# Redesigning a minibinder against a DUF4219 domain protein from Acer

Let us begin with an aspartate. It sits in a helix of our target, a DUF4219 domain-containing protein from Acer, where it carries a negative charge right beside a patch of valine, isoleucine and alanine. Our binder, a helical protein of 70 residues, has to meet both kinds of chemistry at once.

Here is the target: MSGNGGNGGGHEGASSTRPPLLTGLNYSQWKGKMESYICQIHDRAWMAVEDGYDLPMMTPASGGEDVLKPKAQWNAQEFEASKWNRKAMHAIMCAMDENQYKLIQNTQIAKVAWDILQVAHEGTEVVKESKLQVLLNSI

And here is the starting binder: NYYRIIEAFKRIFKALGVPRGRYREYIQELYQVARALDRAKDEEDREQYLRQIILLFAILLRKIIRALRQ

Predicted structure:
């Protein structure tokens, strides 16, 4: 018996037709829809946004700043986590206009991108009342 | 100059006892954007990178404020 494994074919990509579109005016609505959209892709993609993703790092023998681990040294778990972070980042970047994309275009970690968008759009107490340059000069 | 500010944030987090896992990824992104700013030739790109740095600093400041309230 050959075992047909009649698995009905998974929806490996997003099953919804389009992600929501972030503009300068709709962040609150976009945020909820985007969470649903990313979850629909895969729960692990949303976990990368919510819980974060650590770039595989190694500590040099001399100490100091950690450096990126060469991909040749990544284990299977590191590749898997990188995949889900990349899928989450792609979904977020596809769900925004050019002005919003510019806010995160150099960001590699989905959680960081998500937090940048939150701070930019929700006007946190730090952003609203902060003389950020003044505080940093006093340090 | 931005590198000195990034290092100052790291020292503050260490002094407050904040675990590295709570701020490490934002520090990593900050160094990447600061390097991109150093290499940028286009004024529009420079303005975008500076805006990104400011937003990342705002995130880190929020984390410091939260840690001080404990």
């Amino acid at each position: 018996m050959s075992g047909n494994g009649g698995n009905g074919g998974g929806h490996e990509g997003a099953s919804s037709t389009r992600p929501p579109l972030l503009t300068g005016l709709n962040y609150s609505q976009w945020k909820g829809k985007m969470e649903s959209y990313i979850c629909q892709i895969h729960d692990r993609a949303w976990m990368a946004v919510e819980d974060g993703y650590d770039l595989p790092m190694m500590t040099p023998a001399s100490g100091g700043e950690d450096v990126l681990k060469p991909k040749a040294q990544w284990n299977a778990q590191e590749f898997e986590a990188s995949k889900w972070n990349r899928k989450a980042m792609h979904a977020i970047m596809c769900a925004m206009d050019e002005n919003q994309y510019k806010l995160i275009q150099n960001t590699q970690i989905a959680k960081v991108a998500w937090d940048i968008l939150q701070v930019a759009h929700e006007g946190t107490e730090v952003v609203k009342e902060s003389k950020l340059q003044v505080l940093l000069n006093s340090i | 100059n931005y590198y000195r500010i990034i290092e100052a944030f790291k020292r503050i987090f260490k002094a407050l006892g904040v675990p590295r896992g709570r701020y490490r990824e934002y520090i990593q992104e900050l160094y990447q954007v600061a390097r991109a700013l150093d290499r940028a030739k286009d004024e529009e790109d420079r303005e975008q990178y500076l805006r990104q740095i400011i937003l990342l600093f705002a995130i880190l400041l929020r984390k410091i404020i939260r840690a001080l309230r404990q």

All the structures and binding effects you will see are computed, and none has been measured in a laboratory.

That aspartate is the target's Asp115, and at the outset it hydrogen-bonds to Tyr26 in the binder's second helix. The binder's third helix lies across the target's Leu103, Ile116, Val119 and Ala120, while its second also reaches the loop running through Asn106 to Ile109. We compare each mutant with the parent sequence, meaning the best design up to that point.

## A36L

For our first mutant, A36L, the prediction is improved binding relative to the parent sequence. Ala36, in the binder's second helix, has no steady contact with the target, whereas leucine reaches the target's Asn106. The longer side chain probably covers a little loop surface that alanine leaves open. Binder Gln48 also gains a hydrogen bond to the backbone of target Lys102. We keep Leu36.

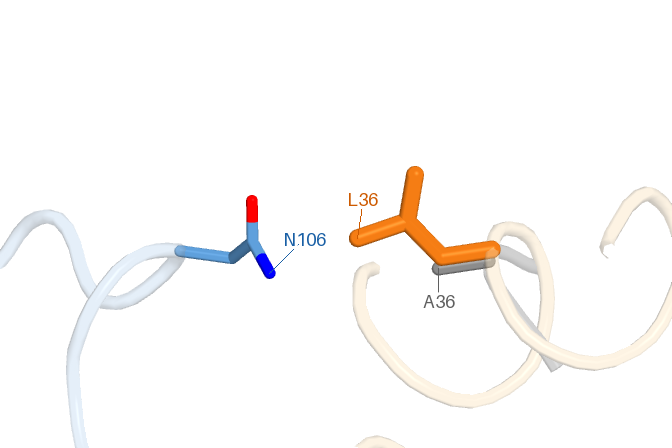
A36L beside Asn106, with the old side chain in gray, the new one in orange and target residues in blue, as in all the close-ups. Dashes in these pictures mark polar contacts in a single prediction; a bond that most other predictions lack is treated as absent in the text.

## Y49N

We turn to Y49N, and predicted binding worsens. Tyr49, in the third helix, only grazes the target's Asn106, and asparagine forms a hydrogen bond to it. But binder Gln48 and Gln52 trade their bonds to the backbone of target Lys102 for bonds to Gln105 and Thr107. That rearrangement may cost more than the new bond returns. Tyr49 stays.

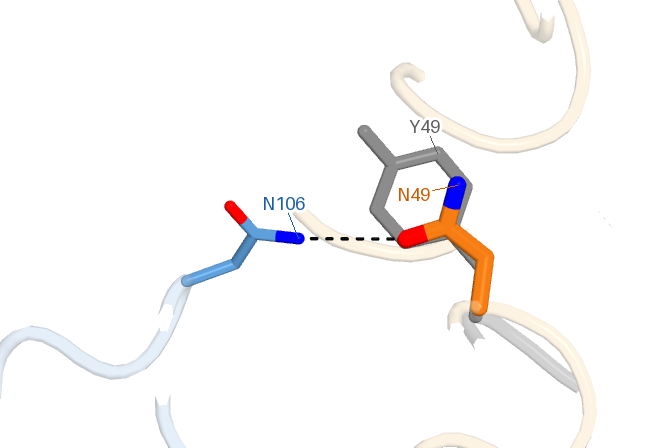
Y49N next to the target's Asn106.

## I59A and L68N

Adding I59A and L68N to the binder is expected to make binding weaker. Ile59, in the third helix, spans the target's Asp115, Ile116 and Val119, while alanine reaches only Asp115. Position 68 has no lasting target contact in either form. Lost hydrophobic contact is the likelier cause, although the pairing prevents us from isolating it. We keep neither substitution.

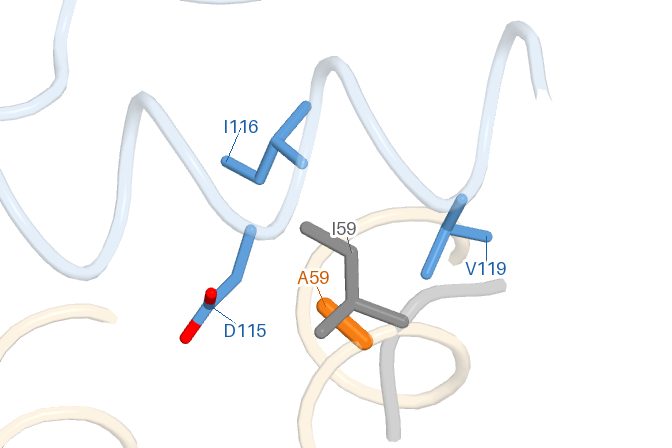
I59A with the target's Asp115, Ile116 and Val119.

## L55R

Modelling L55R suggests much poorer binding to the target. Leu55 of the third helix rests against the target's Ile116, Val119 and Ala120. Arginine merely brushes Leu103 and Ile116, and the binder shifts position. Presumably this nonpolar surface offers nothing to compensate a charged group for leaving water. Leucine remains.

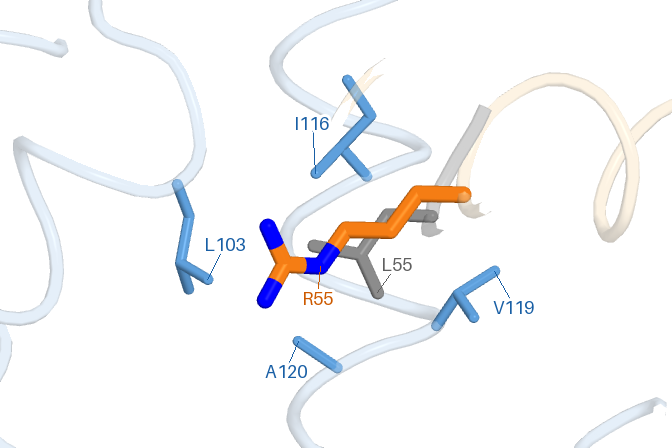
L55R among the target's Leu103, Ile116, Val119 and Ala120.

## R51F

For R51F, the computed call is weakened binding relative to the parent sequence. The binder's Arg51 lies against the target's Leu103, but phenylalanine finds no steady contact. Arginine has a long, flexible hydrocarbon stem, which may reach the leucine in a way the rigid ring cannot. We leave Arg51 in place.

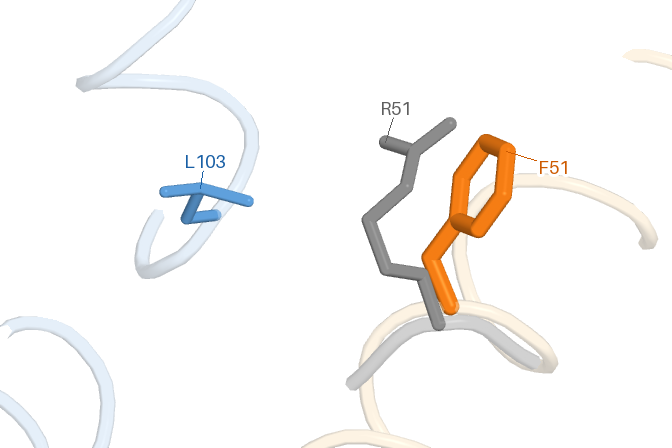
R51F near the target's Leu103.

## R62K

Next comes R62K, and in the model binding holds about level. Arg62, further along the third helix, skims the target's Asp115, Gln118 and Val119, and lysine skims only Val119. The charge is preserved and the contacts are faint to begin with, so there seems little to lose. The parent sequence stands.

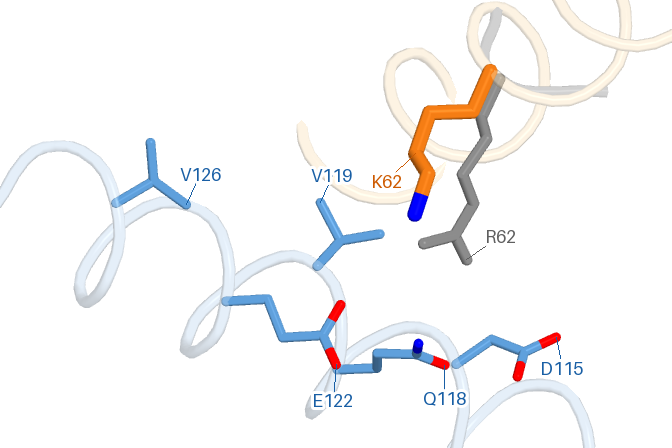
R62K with target residues including Asp115, Gln118 and Val119.

## E25Y and Y26E

Putting E25Y and Y26E into the binder should, by prediction, make binding weaker. Both lie in the second helix. Tyr25 removes a negative charge near the target's Asp54 and spreads over Gly52, Tyr53, Asp54, Ile109 and Lys111. Meanwhile, position 26 gives up its contact with target Val112 and its hydrogen bond to Asp115, and now sets one acid beside another. That loss plausibly outweighs any gain at 25, though the two are not separated here. Both are dropped.

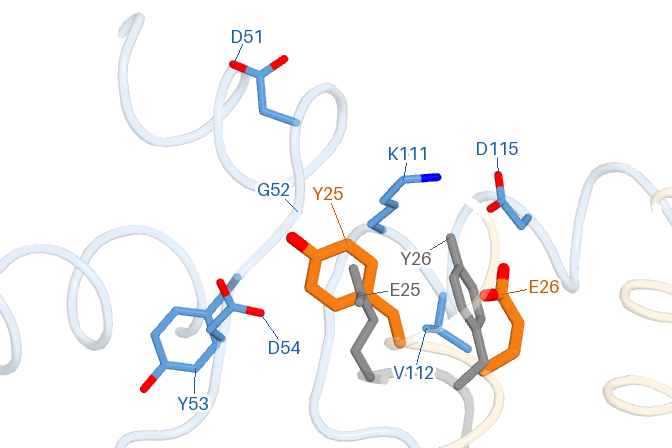
E25Y and Y26E with target residues including Tyr53, Asp54, Val112 and Asp115.

## I59F

The calculation for I59F suggests far poorer binding. Where the binder's isoleucine fits against the target's Asp115, Ile116 and Val119, the phenylalanine mutant yields no reliable bound arrangement, so we have no new contacts to read. Both side chains are hydrophobic, which points toward size or shape as the difficulty. Ile59 stays.

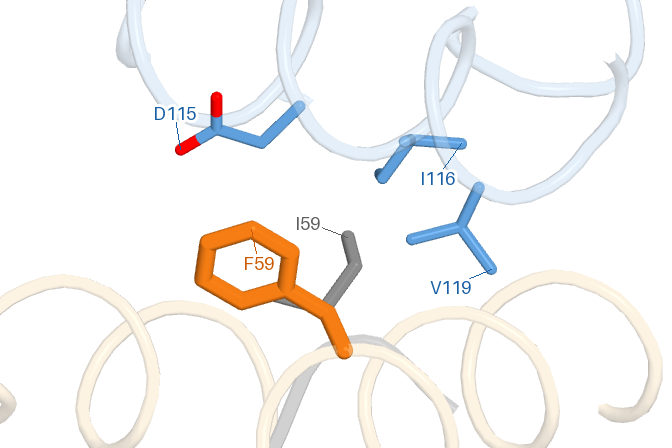
I59F with the target's Asp115, Ile116 and Val119.

## R62N

With R62N, predicted binding is essentially unchanged relative to the parent sequence. Asparagine exchanges arginine's glancing contacts for a contact with the target's Thr124 and a hydrogen bond to the backbone of Val126, which binder Ile65 now meets too. These additions bring no clear benefit. Taken with the lysine mutant, this suggests a tolerant position, and we retain arginine.

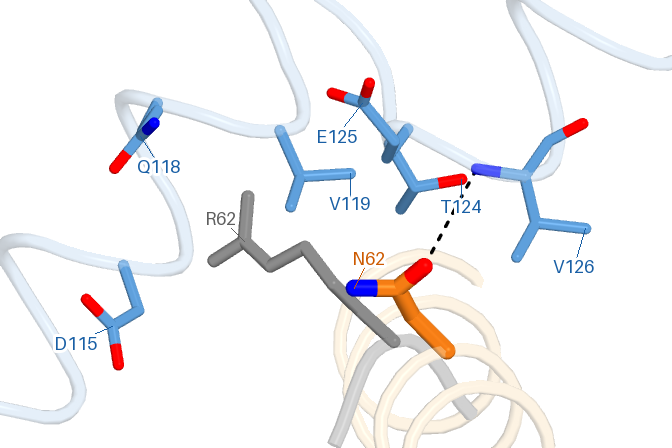
R62N with target residues including Val119, Thr124 and Val126.

## A58V

Now consider A58V, for which modelled binding improves. Ala58, in the third helix, only just reaches the target's Val119, and valine settles against it. Two added methyl groups probably close a small gap at the edge of the hydrophobic patch. Elsewhere, target Glu65 gains a salt bridge with binder Lys10, but also an acidic neighbor in Glu7. Val58 joins the parent sequence.

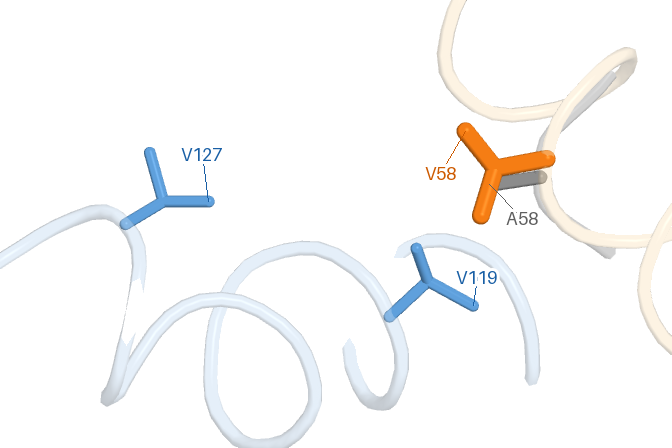
A58V with the target's Val119 and Val127.

## L56R

Introducing L56R is predicted to make binding much weaker. The binder's Leu56 sits against the target's Ile116, whereas arginine makes only light contact with Asn106, Thr107 and Ile116. The binder moves, losing the salt bridges from its Lys10 to target Glu65 and its Arg24 to target Asp54. A large charged side chain seems hard to accommodate here, and we keep leucine.

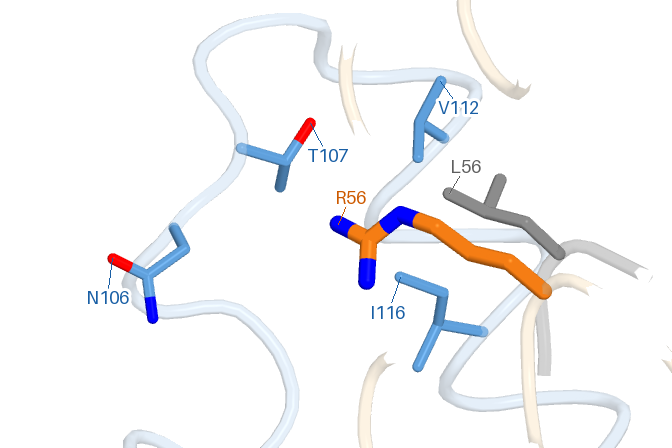
L56R with the target's Asn106, Thr107, Val112 and Ile116.

## Q48N and Q52V

Evaluating Q48N with Q52V suggests better binding in the model. Both are in the third helix. Gln48 lies against the target's Lys102 and Gln105, and the shorter asparagine stays on Lys102 while hydrogen-bonding to its backbone. Gln52 loses its own bond to that backbone on becoming valine, but keeps contact with target Leu103.

So the backbone still has a polar partner, and the leucine gets a nonpolar one. That division of labor may explain the gain, but we cannot credit either substitution alone. Both go forward.

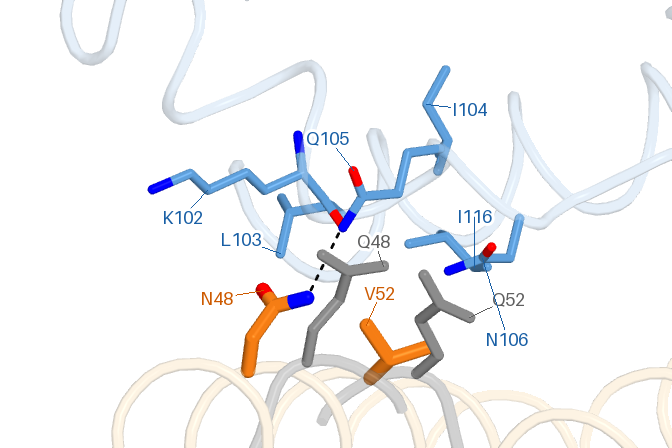
Q48N and Q52V with target residues including Lys102, Leu103 and Gln105.

## Q32K

For Q32K, the prediction is roughly unchanged binding. Glutamine and lysine at this second-helix position both hydrogen-bond to the backbone of the target's Asn106. Either can donate to a carbonyl, and the added charge appears to make little difference. Gln32 remains.

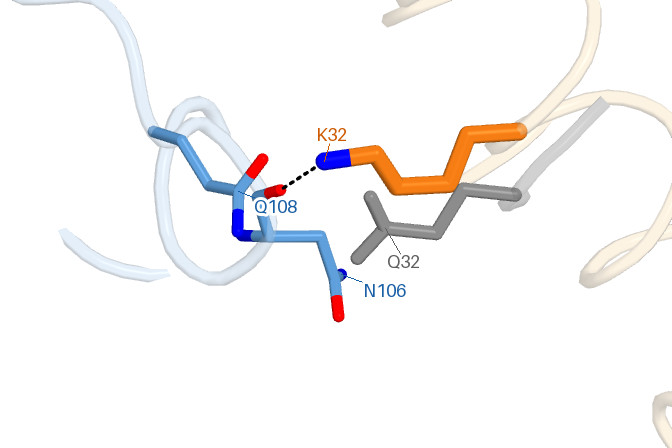
Q32K near the target's Asn106 and Gln108.

## V33E

The next substitution is V33E, and computed binding holds. The binder's Val33 has no persistent target contact, and glutamate just brushes Asn106. It probably stays exposed enough for water to satisfy its charge. We continue with valine.

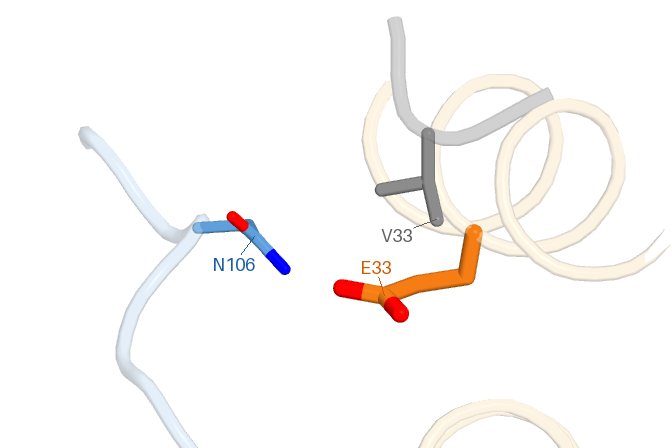
V33E near the target's Asn106.

## E44D and V58L

Adding E44D and V58L is expected to leave binding about the same. Shortening the binder's Glu44 to aspartate removes its salt bridge with the target's Lys102, while leucine at 58 meets Val119 as valine does. Either both changes matter little or they offset each other. Neither is adopted.

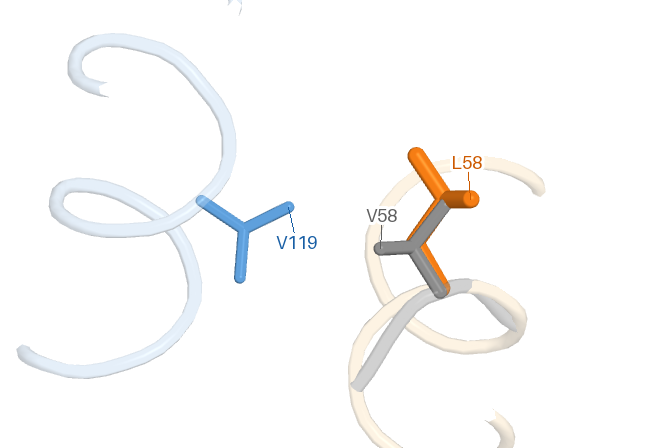
V58L against the target's Val119.

## E44I and L55D

Modelling E44I with L55D suggests far poorer binding, and no dependable bound structure emerges. Isoleucine cannot replace the salt bridge from binder Glu44 to target Lys102, and aspartate puts a charge where Leu55 meets the target's Val119 and Ala120. The previous mutant loses that bridge without clear harm, and L55R alone fares very badly, so I suspect position 55 more. We discard both.

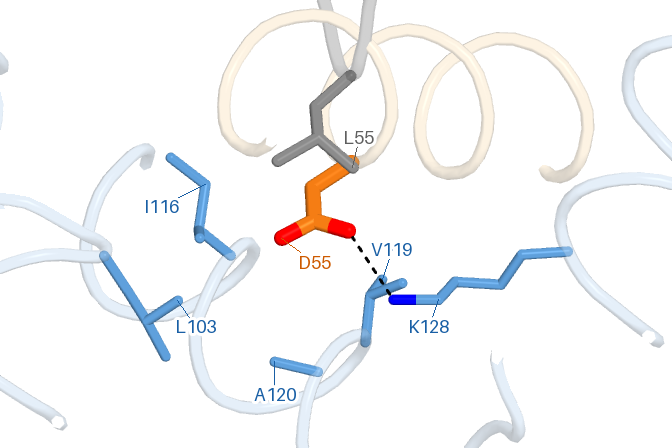
L55D with target residues including Ile116, Val119 and Ala120.

## E29V and I59Y

For E29V with I59Y, the computed call is greatly weakened binding, and the binder takes up a different pose. In the parent sequence, Glu29 of the second helix hydrogen-bonds to the target's Thr107 and touches Val112, but valine ends up against Ile116. Tyr59 hydrogen-bonds to target Asp115 and touches Val119, yet loses isoleucine's contact with Ile116. The phenylalanine mutant makes a ring at 59 suspect, though the lost bond at 29 may contribute. Neither is kept.

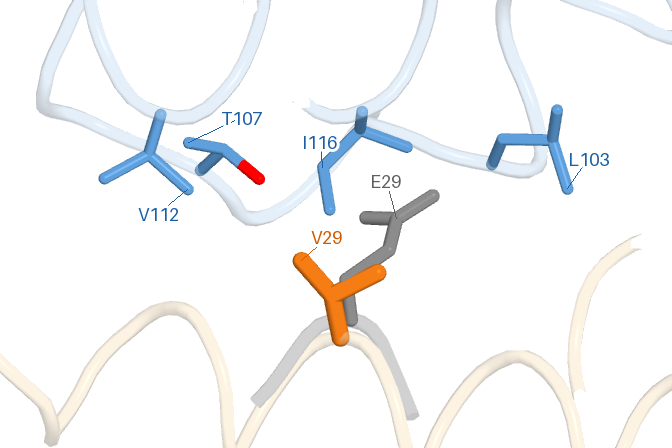
E29V with the target's Leu103, Thr107, Val112 and Ile116, the old binder laid onto the new pose.

## L56E

With L56E, predicted binding worsens sharply. Glutamate touches the target's Ile116 just as the binder's leucine does, so the contacts alone do not explain the drop. The likely cost is burying a carboxylate against a nonpolar surface. Both charges have now fared badly at 56, and leucine stays.

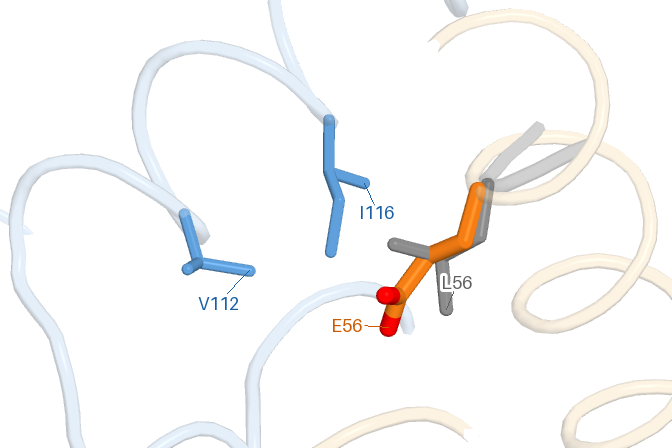
L56E with the target's Val112 and Ile116.

## E25P

Adding E25P to the binder is predicted to make binding tighter. Glu25 touches the target's Val112 but sits near the like-charged Asp54. Proline removes that charge and rests against target Ile109, while binder Arg20 and Arg24 gain salt bridges with target Asp66. Proline often disrupts a helix, but here, toward the beginning of the second, it is evidently tolerated. Relieved repulsion and a local adjustment of the backbone could both contribute. We keep Pro25.

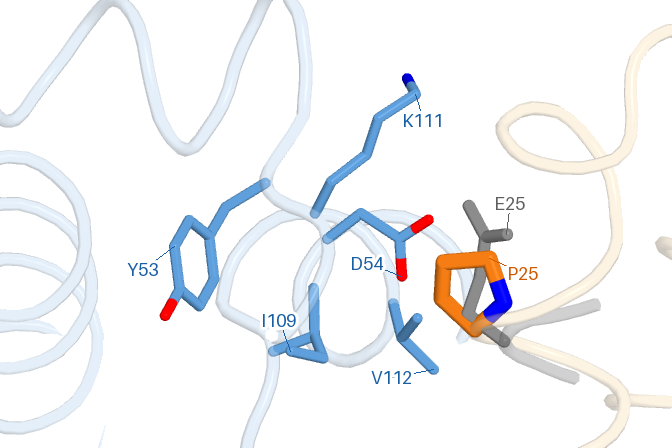
E25P with target residues including Asp54, Ile109 and Val112.

## The final design

That mutant is our overall best, carrying E25P, A36L, Q48N, Q52V and A58V. It is predicted to bind far better than the starting design, and its interface is modelled with confidence.

Here is its sequence: NYYRIIEAFKRIFKALGVPRGRYRPYIQELYQVARLLDRAKDEEDRENYLRVIILLFVILLRKIIRALRQ

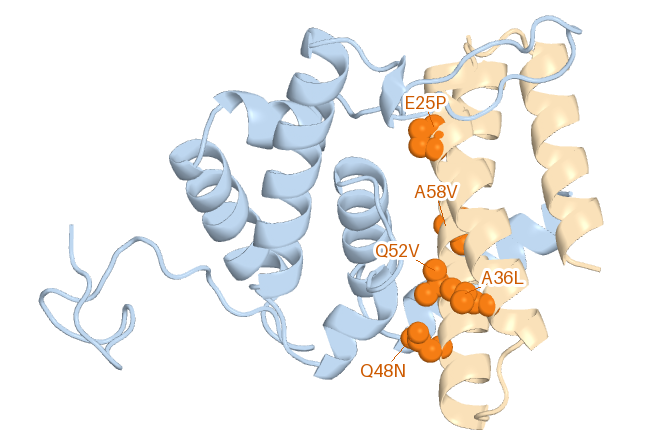
The final complex, with the target in pale blue, the binder in pale orange and the side chains that differ from the start as orange spheres.

## What this target wants from a binder

Above all, the predictions favor aliphatic side chains of the right size on the binder's third helix, facing the target's Ile116, Val119 and Ala120. That means leucine at 55 and 56, isoleucine at 59, and valine, or perhaps leucine, at 58. Avoid charges at 55 and 56. At 59, avoid aromatic rings, and be wary of shrinking to alanine.

Beside that core, the models favor Val52 and the stem of Arg51 against the target's Leu103, with Asn48 bonding to the backbone of Lys102. Phenylalanine at 51 and asparagine at 49 both lower predicted binding. On the second helix, the favored design has Leu36 against target Asn106, Glu29 bonded to Thr107 and Tyr26 bonded to Asp115, although 26 and 29 are changed only in double mutants.

At the rim, the predictions favor proline over glutamate at 25, and the final design offers Lys10, Arg20 and Arg24 to the target's acidic Asp54, Glu65 and Asp66. Positions 32, 33 and 62 tolerate the substitutions tried, even though Arg62 ends up in a salt bridge with target Glu122. In these models an extra hydrogen bond is no guarantee of progress, so protect the fit of the hydrophobic core first, and keep acidic side chains away from the target's own acids.